# A minibinder against an Exiguobacterium DUF2268 protein

The binder covered a β-strand and an adjoining, largely hydrophobic helical face of the target, a DUF2268 domain-containing putative Zn-dependent protease from Exiguobacterium. The structures and binding outcomes described here were all computed, and none was measured.

Target sequence: MGGVAAGAYKDAVVLYMDSNFDKDALAYTVAHEYHHLILHDRNKYQMNKLLDSVIIEGKADAFADRVLKDVKAPWDTPMDEKTKKHVAKLIQSGEATYEDLVGGSSQKDIPRWSNYNLGHDILDHYFKLHPDSKIEEWSFKGEADLLKGYRYQKLLH

Starting design (86 residues): MKKIKEEIEIYSSNPESELSKEIAEIALEALEKMFKVVPENFPSLGGRGIKNLRIDIETGDKTGVLTLSFGKEDSEIEPLPYEELR

Structure prediction before any mutation:
Amino acid sequence: MGGVAAGAYKDAVVLYMDSNFDKDALAYTVAHEYHHLILHDRNKYQMNKLLDSVIIEGKADAFADRVLKDVKAPWDTPMDEKTKKHVAKLIQSGEATYEDLVGGSSQKDIPRWSNYNLGHDILDHYFKLHPDSKIEEWSFKGEADLLKGYRYQKLLH
Amino acid sequence: MKKIKEEIEIYSSNPESELSKEIAEIALEALEKMFKVVPENFPSLGGRGIKNLRIDIETGDKTGVLTLSFGKEDSEIEPLPYEELR
């Protein structure tokens, strides 16, 4: 019931909410989805493989965090290192599906919103190594470069 | 606000609705924050963000739909129920 769901298309973003929606969730989601529109406009939005989903969502959250500094994503559920490694292995092996990463899977021990939270962790790591990287630079940066030095780099790339 | 409003068109199926006003206010406030950040942080966008941004809001009793769209006549987005969409 967090009250907000969204979809991004080439020229538009559509947000759905119930009448009891969380104001911060709506604002964060607007910023998050706006970043998807930027990437679409620059032909930098790619969803050809599962890792792309992870990276795209991580970038959008990193942008929204900067615009709305005191607001957390509605899907913010940090993962411990054991869980990150497990999910990365399932992405590598092809055993995880997009639906598993978004909705979770108790059978596969995949938490809900794993694509968002793993992506956020990847971007957090990148920012520790590159604190002067500008928003446009990391927004358009390729997956291989973003993952350099990330603990699970070899599992994901 | 007045400069940003020049670049954003807002339409509502139910403009007197408290829900519609609340959605519009929150969305506009978020977009205003983004437009302060985007020009200097995304120079490849020409310093202004995405042009011809349109906001369409439809509300029922318990739900709202917000569509953020931009500038192309041949957009593949589903038409909104507003009579003013073209």
């Amino acid at each position: 019931m967090g009250g907000v769901a969204a979809g991004a298309y080439k020229d538009a973003v559509v947000l759905y909410m119930d009448s009891n929606f969380d104001k911060d969730a709506l604002a964060y989601t607007v910023a998050h989805e706006y970043h998807h529109l930027i990437l679409h406009d620059r032909n930098k939005y790619q969803m050809n493989k599962l890792l792309d989903s992870v990276i795209i969502e991580g970038k959008a959250d990193a942008f929204a965090d900067r615009v709305l500094k005191d607001v957390k994503a509605p899907w913010d559920t940090p993962m411990d290192e054991k869980t990150k490694k497990h999910v990365a292995k399932l992405i590598q092996s092809g055993e995880a599906t997009y639906e598993d990463l978004v909705g979770g899977s108790s059978q596969k021990d995949i938490p809900r919103w794993s694509n968002y939270n793993l992506g956020h962790d990847i971007l957090d790591h990148y920012f520790k190594l590159h604190p002067d990287s500008k928003i446009e630079e990391w927004s358009f940066k390729g997956e291989a470069d973003l993952l350099k030095g990330y603990r699970y780099q070899k599992l994901l790339h | 606000m007045k400069k940003i409003k020049e670049e954003i068109e807002i339409y509502s199926s139910n403009p007197e609705s408290e829900l519609s006003k609340e959605i519009a206010e929150i969305a506009l406030e978020a977009l205003e924050k983004m437009f302060k950040v985007v020009p200097e942080n995304f120079p490849s966008l020409g310093g202004r963000g995405i042009k011809n941004l349109r906001i369409d809001i439809e509300t029922g009793d318990k739900t709202g739909v917000l569509t953020l769209s931009f500038g192309k006549e041949d957009s593949e987005i589903e038409p909104l129920p507003y009579e003013e969409l073209r």

Each candidate was made from, and compared with, the best design so far, called the template. All changes were in the binder.

## The first helix and its neighbouring loops

With Ile50 to Met and Lys62 to Arg in place, predicted binding was about the same as for the template. Met50 gave up isoleucine's contacts with target Leu37 and Ile38 and only grazed target Tyr34. Arg62 kept the hydrogen bond to target Ser19, which ran between backbones and needed no particular side chain.

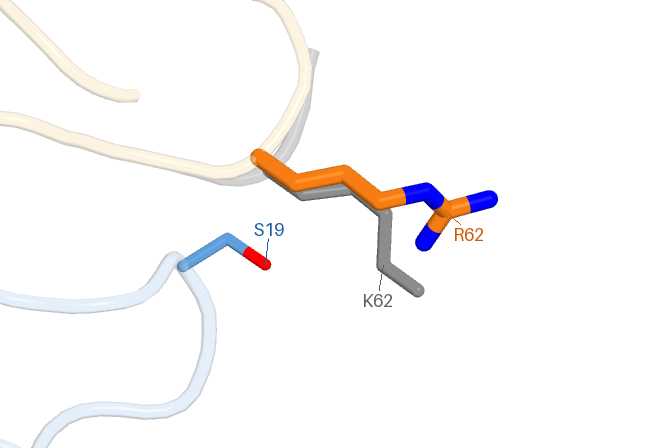
Lys62 to Arg beside target Ser19, with the old side chain gray, the new one orange and target residues blue. Each close-up shows one of several predicted models, with close polar atoms joined by dashes; the description keeps to bonds found in a majority of the models.

After Glu22 to Asp, Leu31 to Gln, Lys33 to Arg and Gly49 to Asn, the predicted affinity was essentially unchanged. Asp22 and Arg33 preserved both charge and contact, with target Phe21 and Leu68 respectively. Polar Gln31 let go of target Val30 and Tyr34, while Asn49 gained a possibly compensating hydrogen bond to that tyrosine.

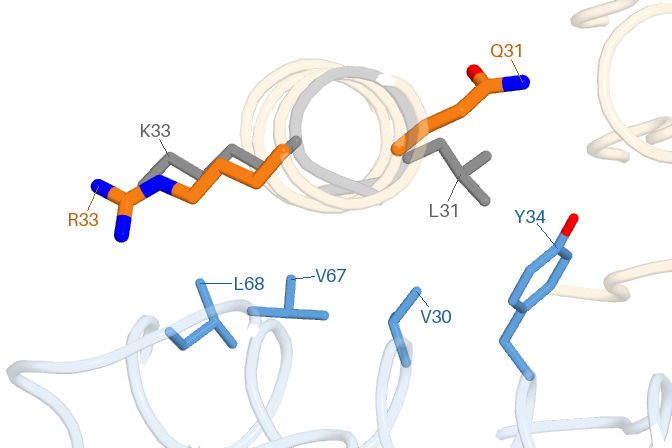
Lys33 to Arg and Leu31 to Gln, with target Val30, Tyr34, Val67 and Leu68.

As a result of Ile23 to Thr, Lys33 to Glu, Phe42 to Leu and Lys62 to Ser, predicted affinity was lost. The ring of Phe42 had nestled among target Ile38, Phe63, Ile135, Glu136, Ser139 and Phe140, whereas leucine reached only Glu136. Thr23 lost target Phe21 and Glu33 lost target Leu68, though Ser62 kept its backbone bond. The vacated pocket was a plausible cause, but was not tested alone.

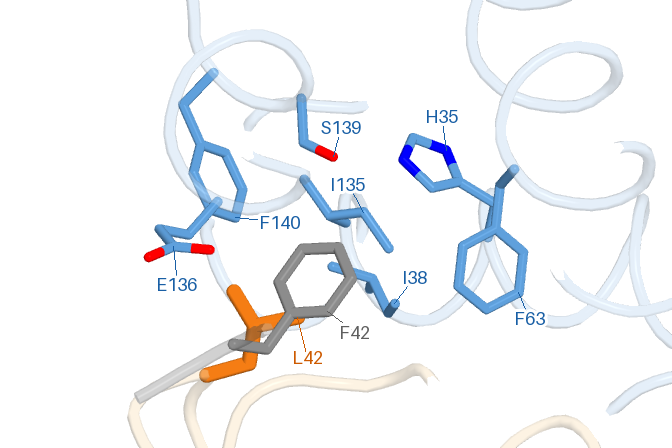
Phe42 to Leu, with target Ile38, Phe63, Ile135, Glu136 and Phe140 among the residues shown.

## The paired strand and the helical face

With Ala30 to Leu, Met34 to Leu, Lys62 to Pro and Leu68 to Trp, modelled binding suffered, and the binder moved on the target. Leu30 kept alanine's partners, but Leu34 lost target Val30 and Ala31. Pro62, which has no amide hydrogen to donate, lost the bond to target Ser19, and Trp68 lost the one to target Val13. The strand pairing had thus loosened at both ends.

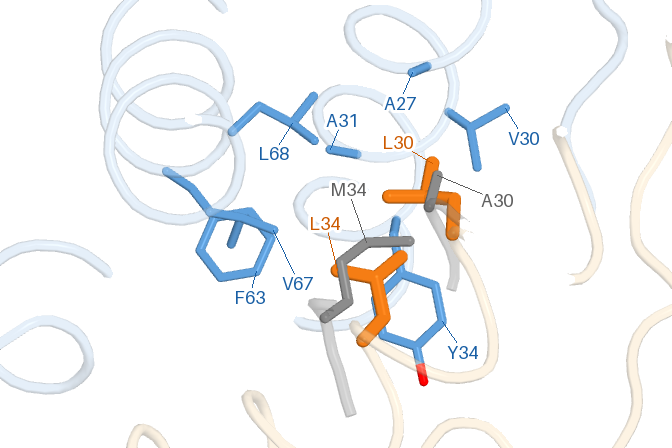
Met34 to Leu and Ala30 to Leu, near target Ala27, Val30, Ala31, Tyr34, Phe63 and Val67.

The variant with Leu45 to Met, Leu68 to Trp, Ser69 to Tyr and Lys72 to Asp was expected to bind less tightly than the template. This time Trp68 stayed bonded to target Val13 and also reached target Val30, Tyr34 and Leu37. However, Met45 left target Ile38 and Arg42 for Tyr34, and binder Asn41 lost its bond to target Glu136. Tyr69 only brushed the target, and position 72 stayed clear. Tryptophan's extra contacts may have come at the expense of the loop around binder Phe42.

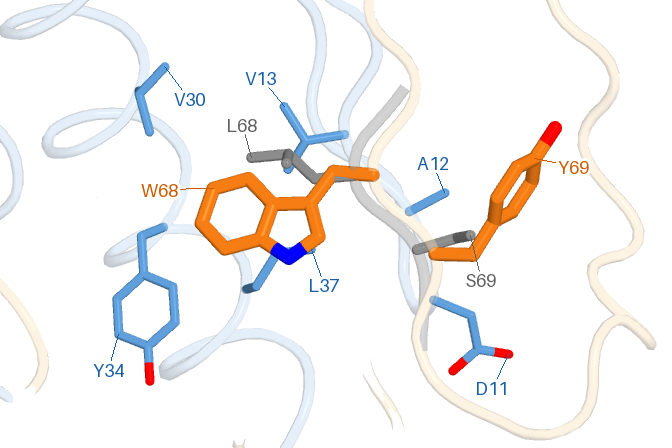
Leu68 to Trp and Ser69 to Tyr, with target Asp11, Ala12, Val13, Val30, Tyr34 and Leu37.

For Ala30 to Met, Phe42 to Ile, Lys62 to Leu and Leu66 to His, the prediction was weaker binding. Met30 added target Leu68, but Ile42 retained only target Ile38 from the pocket. Leu62 lost the bond to target Ser19, and polar His66 left target Leu15. The binder settled differently, with its Arg54, Asp56 and Glu58 now pairing with the target strand.

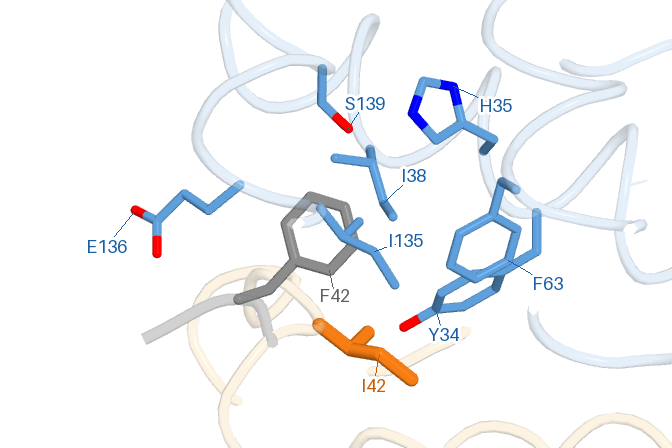
Phe42 to Ile, with target Ile38, Phe63, Ile135, Glu136 and Ser139 among the residues shown.

With Leu19 to Arg, Ser44 to Glu, Ser69 to Asn and Phe70 to Lys in place, computed binding was weaker than for the template. Arg19 lost leucine's hydrophobic contact with target Phe21, and Glu44 lost serine's hydrogen bonds to target Arg42 and Glu136, possibly through repulsion from the latter. As the binder shifted, Asn69 and Lys70 came away, breaking the backbone bond to target Asp11.

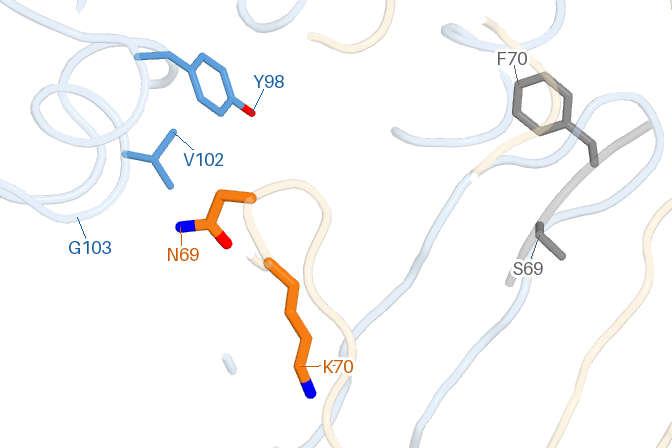
Phe70 to Lys and Ser69 to Asn, with the old binder overlaid on the new arrangement, near target Tyr98, Val102 and Gly103.

After Gly64 to Val and Phe70 to Ala, the predicted affinity was about the same. Val64 kept its backbone bond to target Met17 and now also leaned against that residue. Ala70 lost the ring's contact with target Leu37 but stayed bonded to target Asp11, suggesting that the backbone mattered more than the ring here.

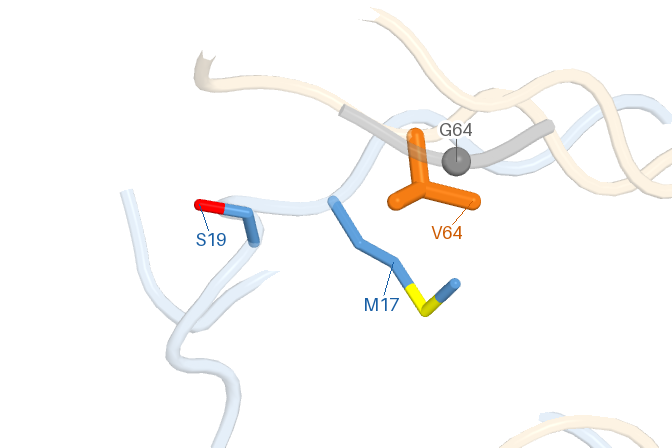
Gly64 to Val beside target Met17 and Ser19.

## The first helix and the C-terminal tail

As a result of Ile26 to Val and Ser69 to Tyr, a large gain in affinity was predicted, and this candidate became the template. Valine, one carbon shorter, lost target Phe21 but kept Lys23, Leu26 and Ala27. Tyr69 rested against target Ala12, as serine had. Binder Val37 and Val38 now touched target Val67 and Tyr34, hinting at a better-seated helix, but those contacts had also appeared without any benefit. The contacts did not explain the size of the gain, and neither change was tested alone.

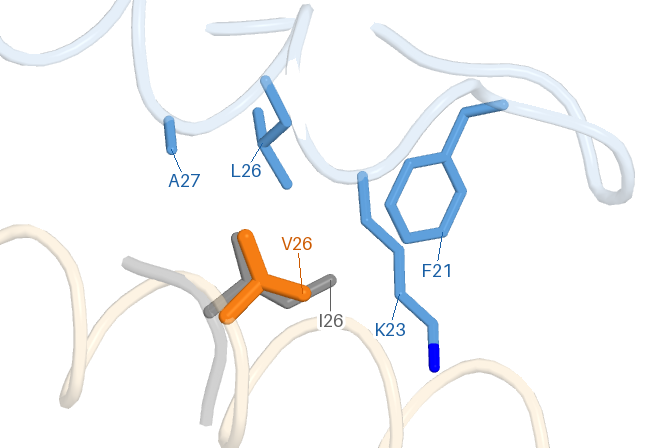
Ile26 to Val, with target Phe21, Lys23, Leu26 and Ala27.

With Ile23 to Thr, Arg48 to Pro, Glu78 to Asp and Leu85 to Met, predicted binding fell and the binder was displaced. Thr23 again lost target Phe21. Pro48 traded a salt bridge with target Asp11 for contacts with target Tyr34 and Leu37, and Asp78 lost a backbone bond to target Lys10. Position 85 made no lasting contact either way.

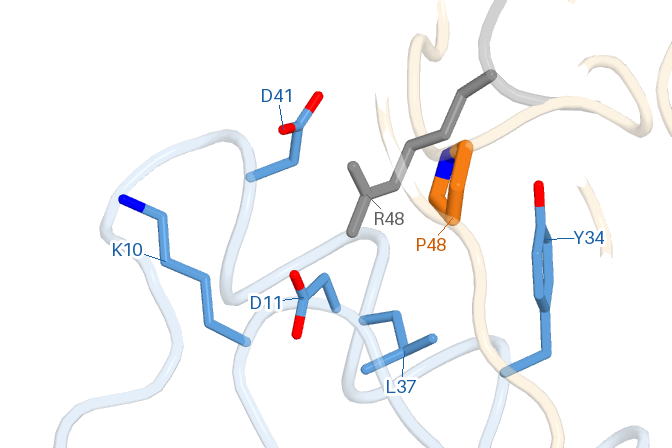
Arg48 to Pro, with target Lys10, Asp11, Tyr34, Leu37 and Asp41.

The variant with Val26 to Ile, Arg48 to Lys, Gly64 to Ala and Glu78 to Pro was expected to bind less tightly than the template. Ile26 regained target Phe21, Lys48 moved the salt bridge from target Asp11 to Asp41, and Ala64 kept its backbone bond. Pro78 lost target Lys10, and further along the tail binder Leu80 and Arg86 lost contacts too. The result fitted a preference for valine at position 26 without proving it.

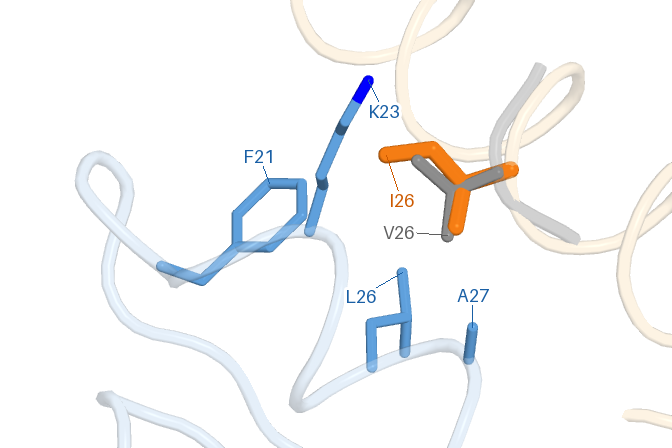
Val26 to Ile, with target Phe21, Lys23, Leu26 and Ala27.

For Val26 to Pro and Leu31 to Phe, the prediction was much weaker binding. Pro26 lost target Ala27, while Phe31 lay against target Val30, which leucine had only grazed in this template. Proline interrupts a helix's internal hydrogen bonding, so it may have distorted this one.

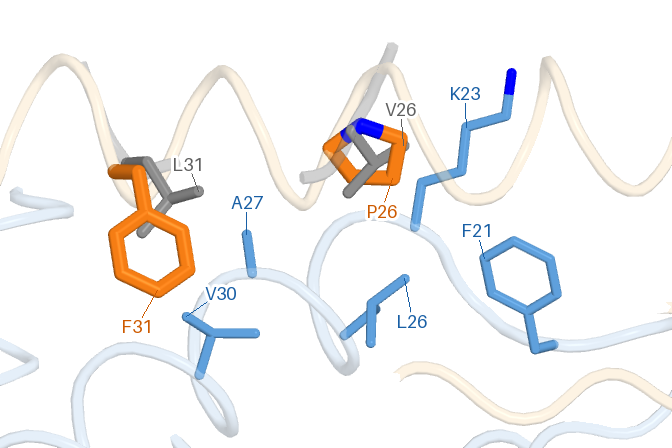
Val26 to Pro and Leu31 to Phe, with target Phe21, Lys23, Leu26, Ala27 and Val30.

With Glu22 to Lys, Glu25 to Val, Leu80 to Ala and Arg86 to Ala in place, modelled binding was about the same as for the template. Lys22 added a hydrogen bond to the backbone of target Phe21, and Val25 lost a marginal contact. Ala80 abandoned the patch around target Tyr9, and Ala86 gave up salt bridges to target Glu33 and Glu57. These tail contacts apparently contributed little.

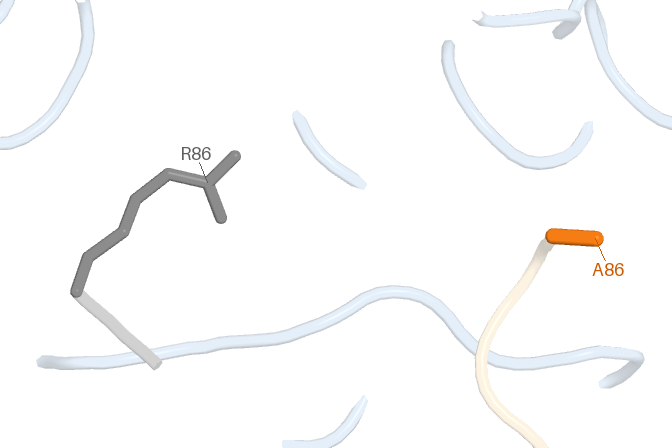
Arg86 to Ala, with the old binder overlaid on the new arrangement and no target residue near enough to show.

## The central helical face and the strand edge

After Val26 to Met, Leu45 to Ile, Thr67 to Gln and Phe70 to Gln, the predicted affinity was far lower and the binder sat differently. The longer Met26 lost target Ala27, and Ile45 slid from target Ile38 and Arg42 to Tyr34 and Leu37. Gln67 met target Val14, but Gln70 lost the backbone bond to target Asp11. Helix, loop and strand were all disturbed, leaving no single culprit.

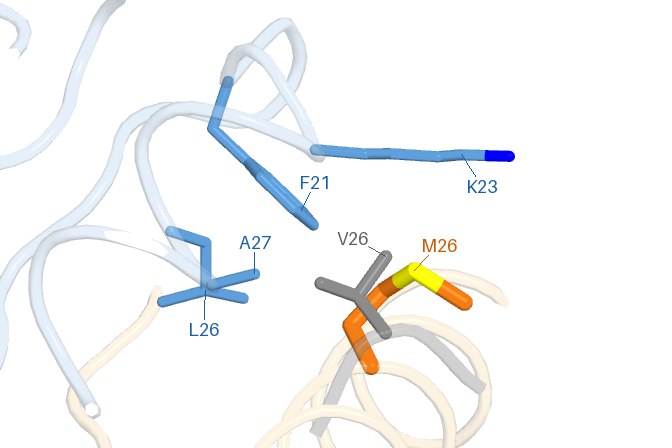
Val26 to Met, with target Phe21, Lys23, Leu26 and Ala27.

As a result of Met34 to Val, Arg48 to Lys, Tyr82 to Ile and Glu83 to Pro, predicted affinity was gained, and all four changes passed into the template. Val34 kept target Tyr34, Phe63 and Val67 and added Ala31, while binder Leu31 and Lys33 regained their helical contacts. Lys48, Ile82 and Pro83 made no lasting contact, so the salt bridge to target Asp11 appeared dispensable. Compact valine may have let the helix lie closer, though it was not tested alone.

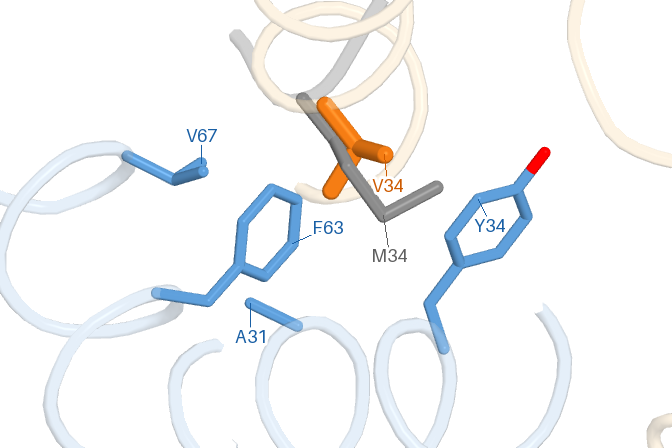
Met34 to Val, with target Ala31, Tyr34, Phe63 and Val67.

With Ser44 to Asn, Leu66 to Arg, Glu78 to Asn and Pro79 to Ala, computed binding suffered badly. Asn44 lost serine's hydrogen bonds to target Glu136, and positions 78 and 79 loosened from target Lys10 and Tyr9. Arg66 left target Leu15 and the binder moved, its Arg54 pairing with target Val13. The resemblance to His66 suggested that this site needed a hydrophobic side chain.

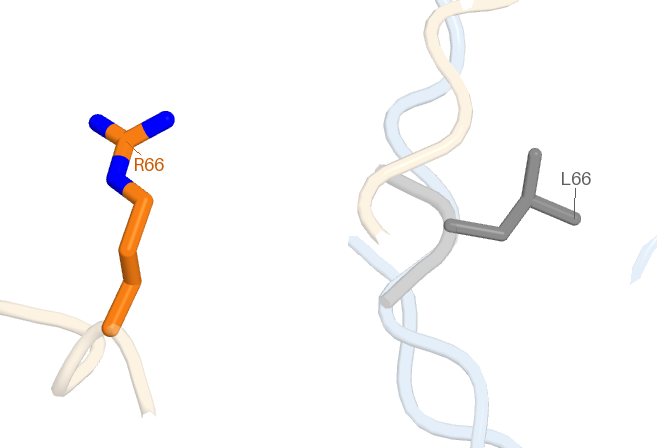
Leu66 to Arg, with the old binder overlaid on the new arrangement and no target residue near enough to show.

## The interface as a whole

The best design carried Ile26 to Val, Met34 to Val, Arg48 to Lys, Ser69 to Tyr, Tyr82 to Ile and Glu83 to Pro. It was predicted to bind far better than the starting design, with a confidently modelled interface.

Final sequence: MKKIKEEIEIYSSNPESELSKEIAEVALEALEKVFKVVPENFPSLGGKGIKNLRIDIETGDKTGVLTLYFGKEDSEIEPLPIPELR

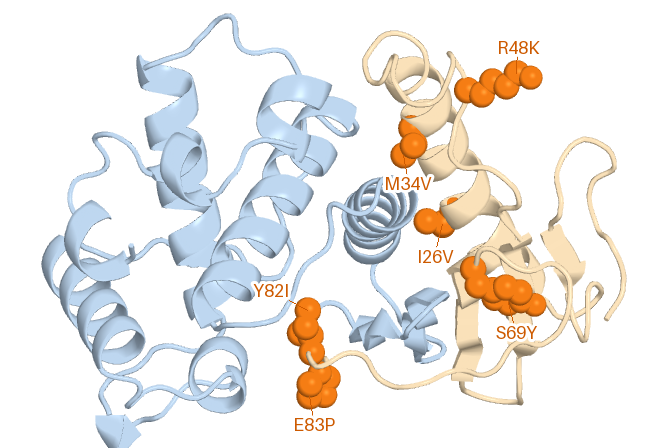
The final complex, with the target pale blue, the binder pale orange and the side chains that differ from the start as orange spheres.

Because changes always came in groups, single-position preferences remained inferences. The predictions favored compact valines at binder positions 26 and 34 against the target's helices, with hydrophobic Leu19 and Ile23 covering target Phe21. In the following loop they favored aromatic Phe42 in the pocket by target Phe63 and Phe140, small polar Ser44 bonded to target Glu136, and Leu45 on target Ile38. They also favored unbroken backbone pairing from binder positions 62 to 70, including Leu66 against target Leu15 and Leu68 opposite target Val13. Tyr69 accompanied the large gain, while the tail's Leu80 and Arg86 seemed optional. The predictions argued against proline or longer side chains at 26, smaller aliphatic ones at 42, polar or charged ones at 66, tryptophan at 68, and anything that pulled the strand out of register.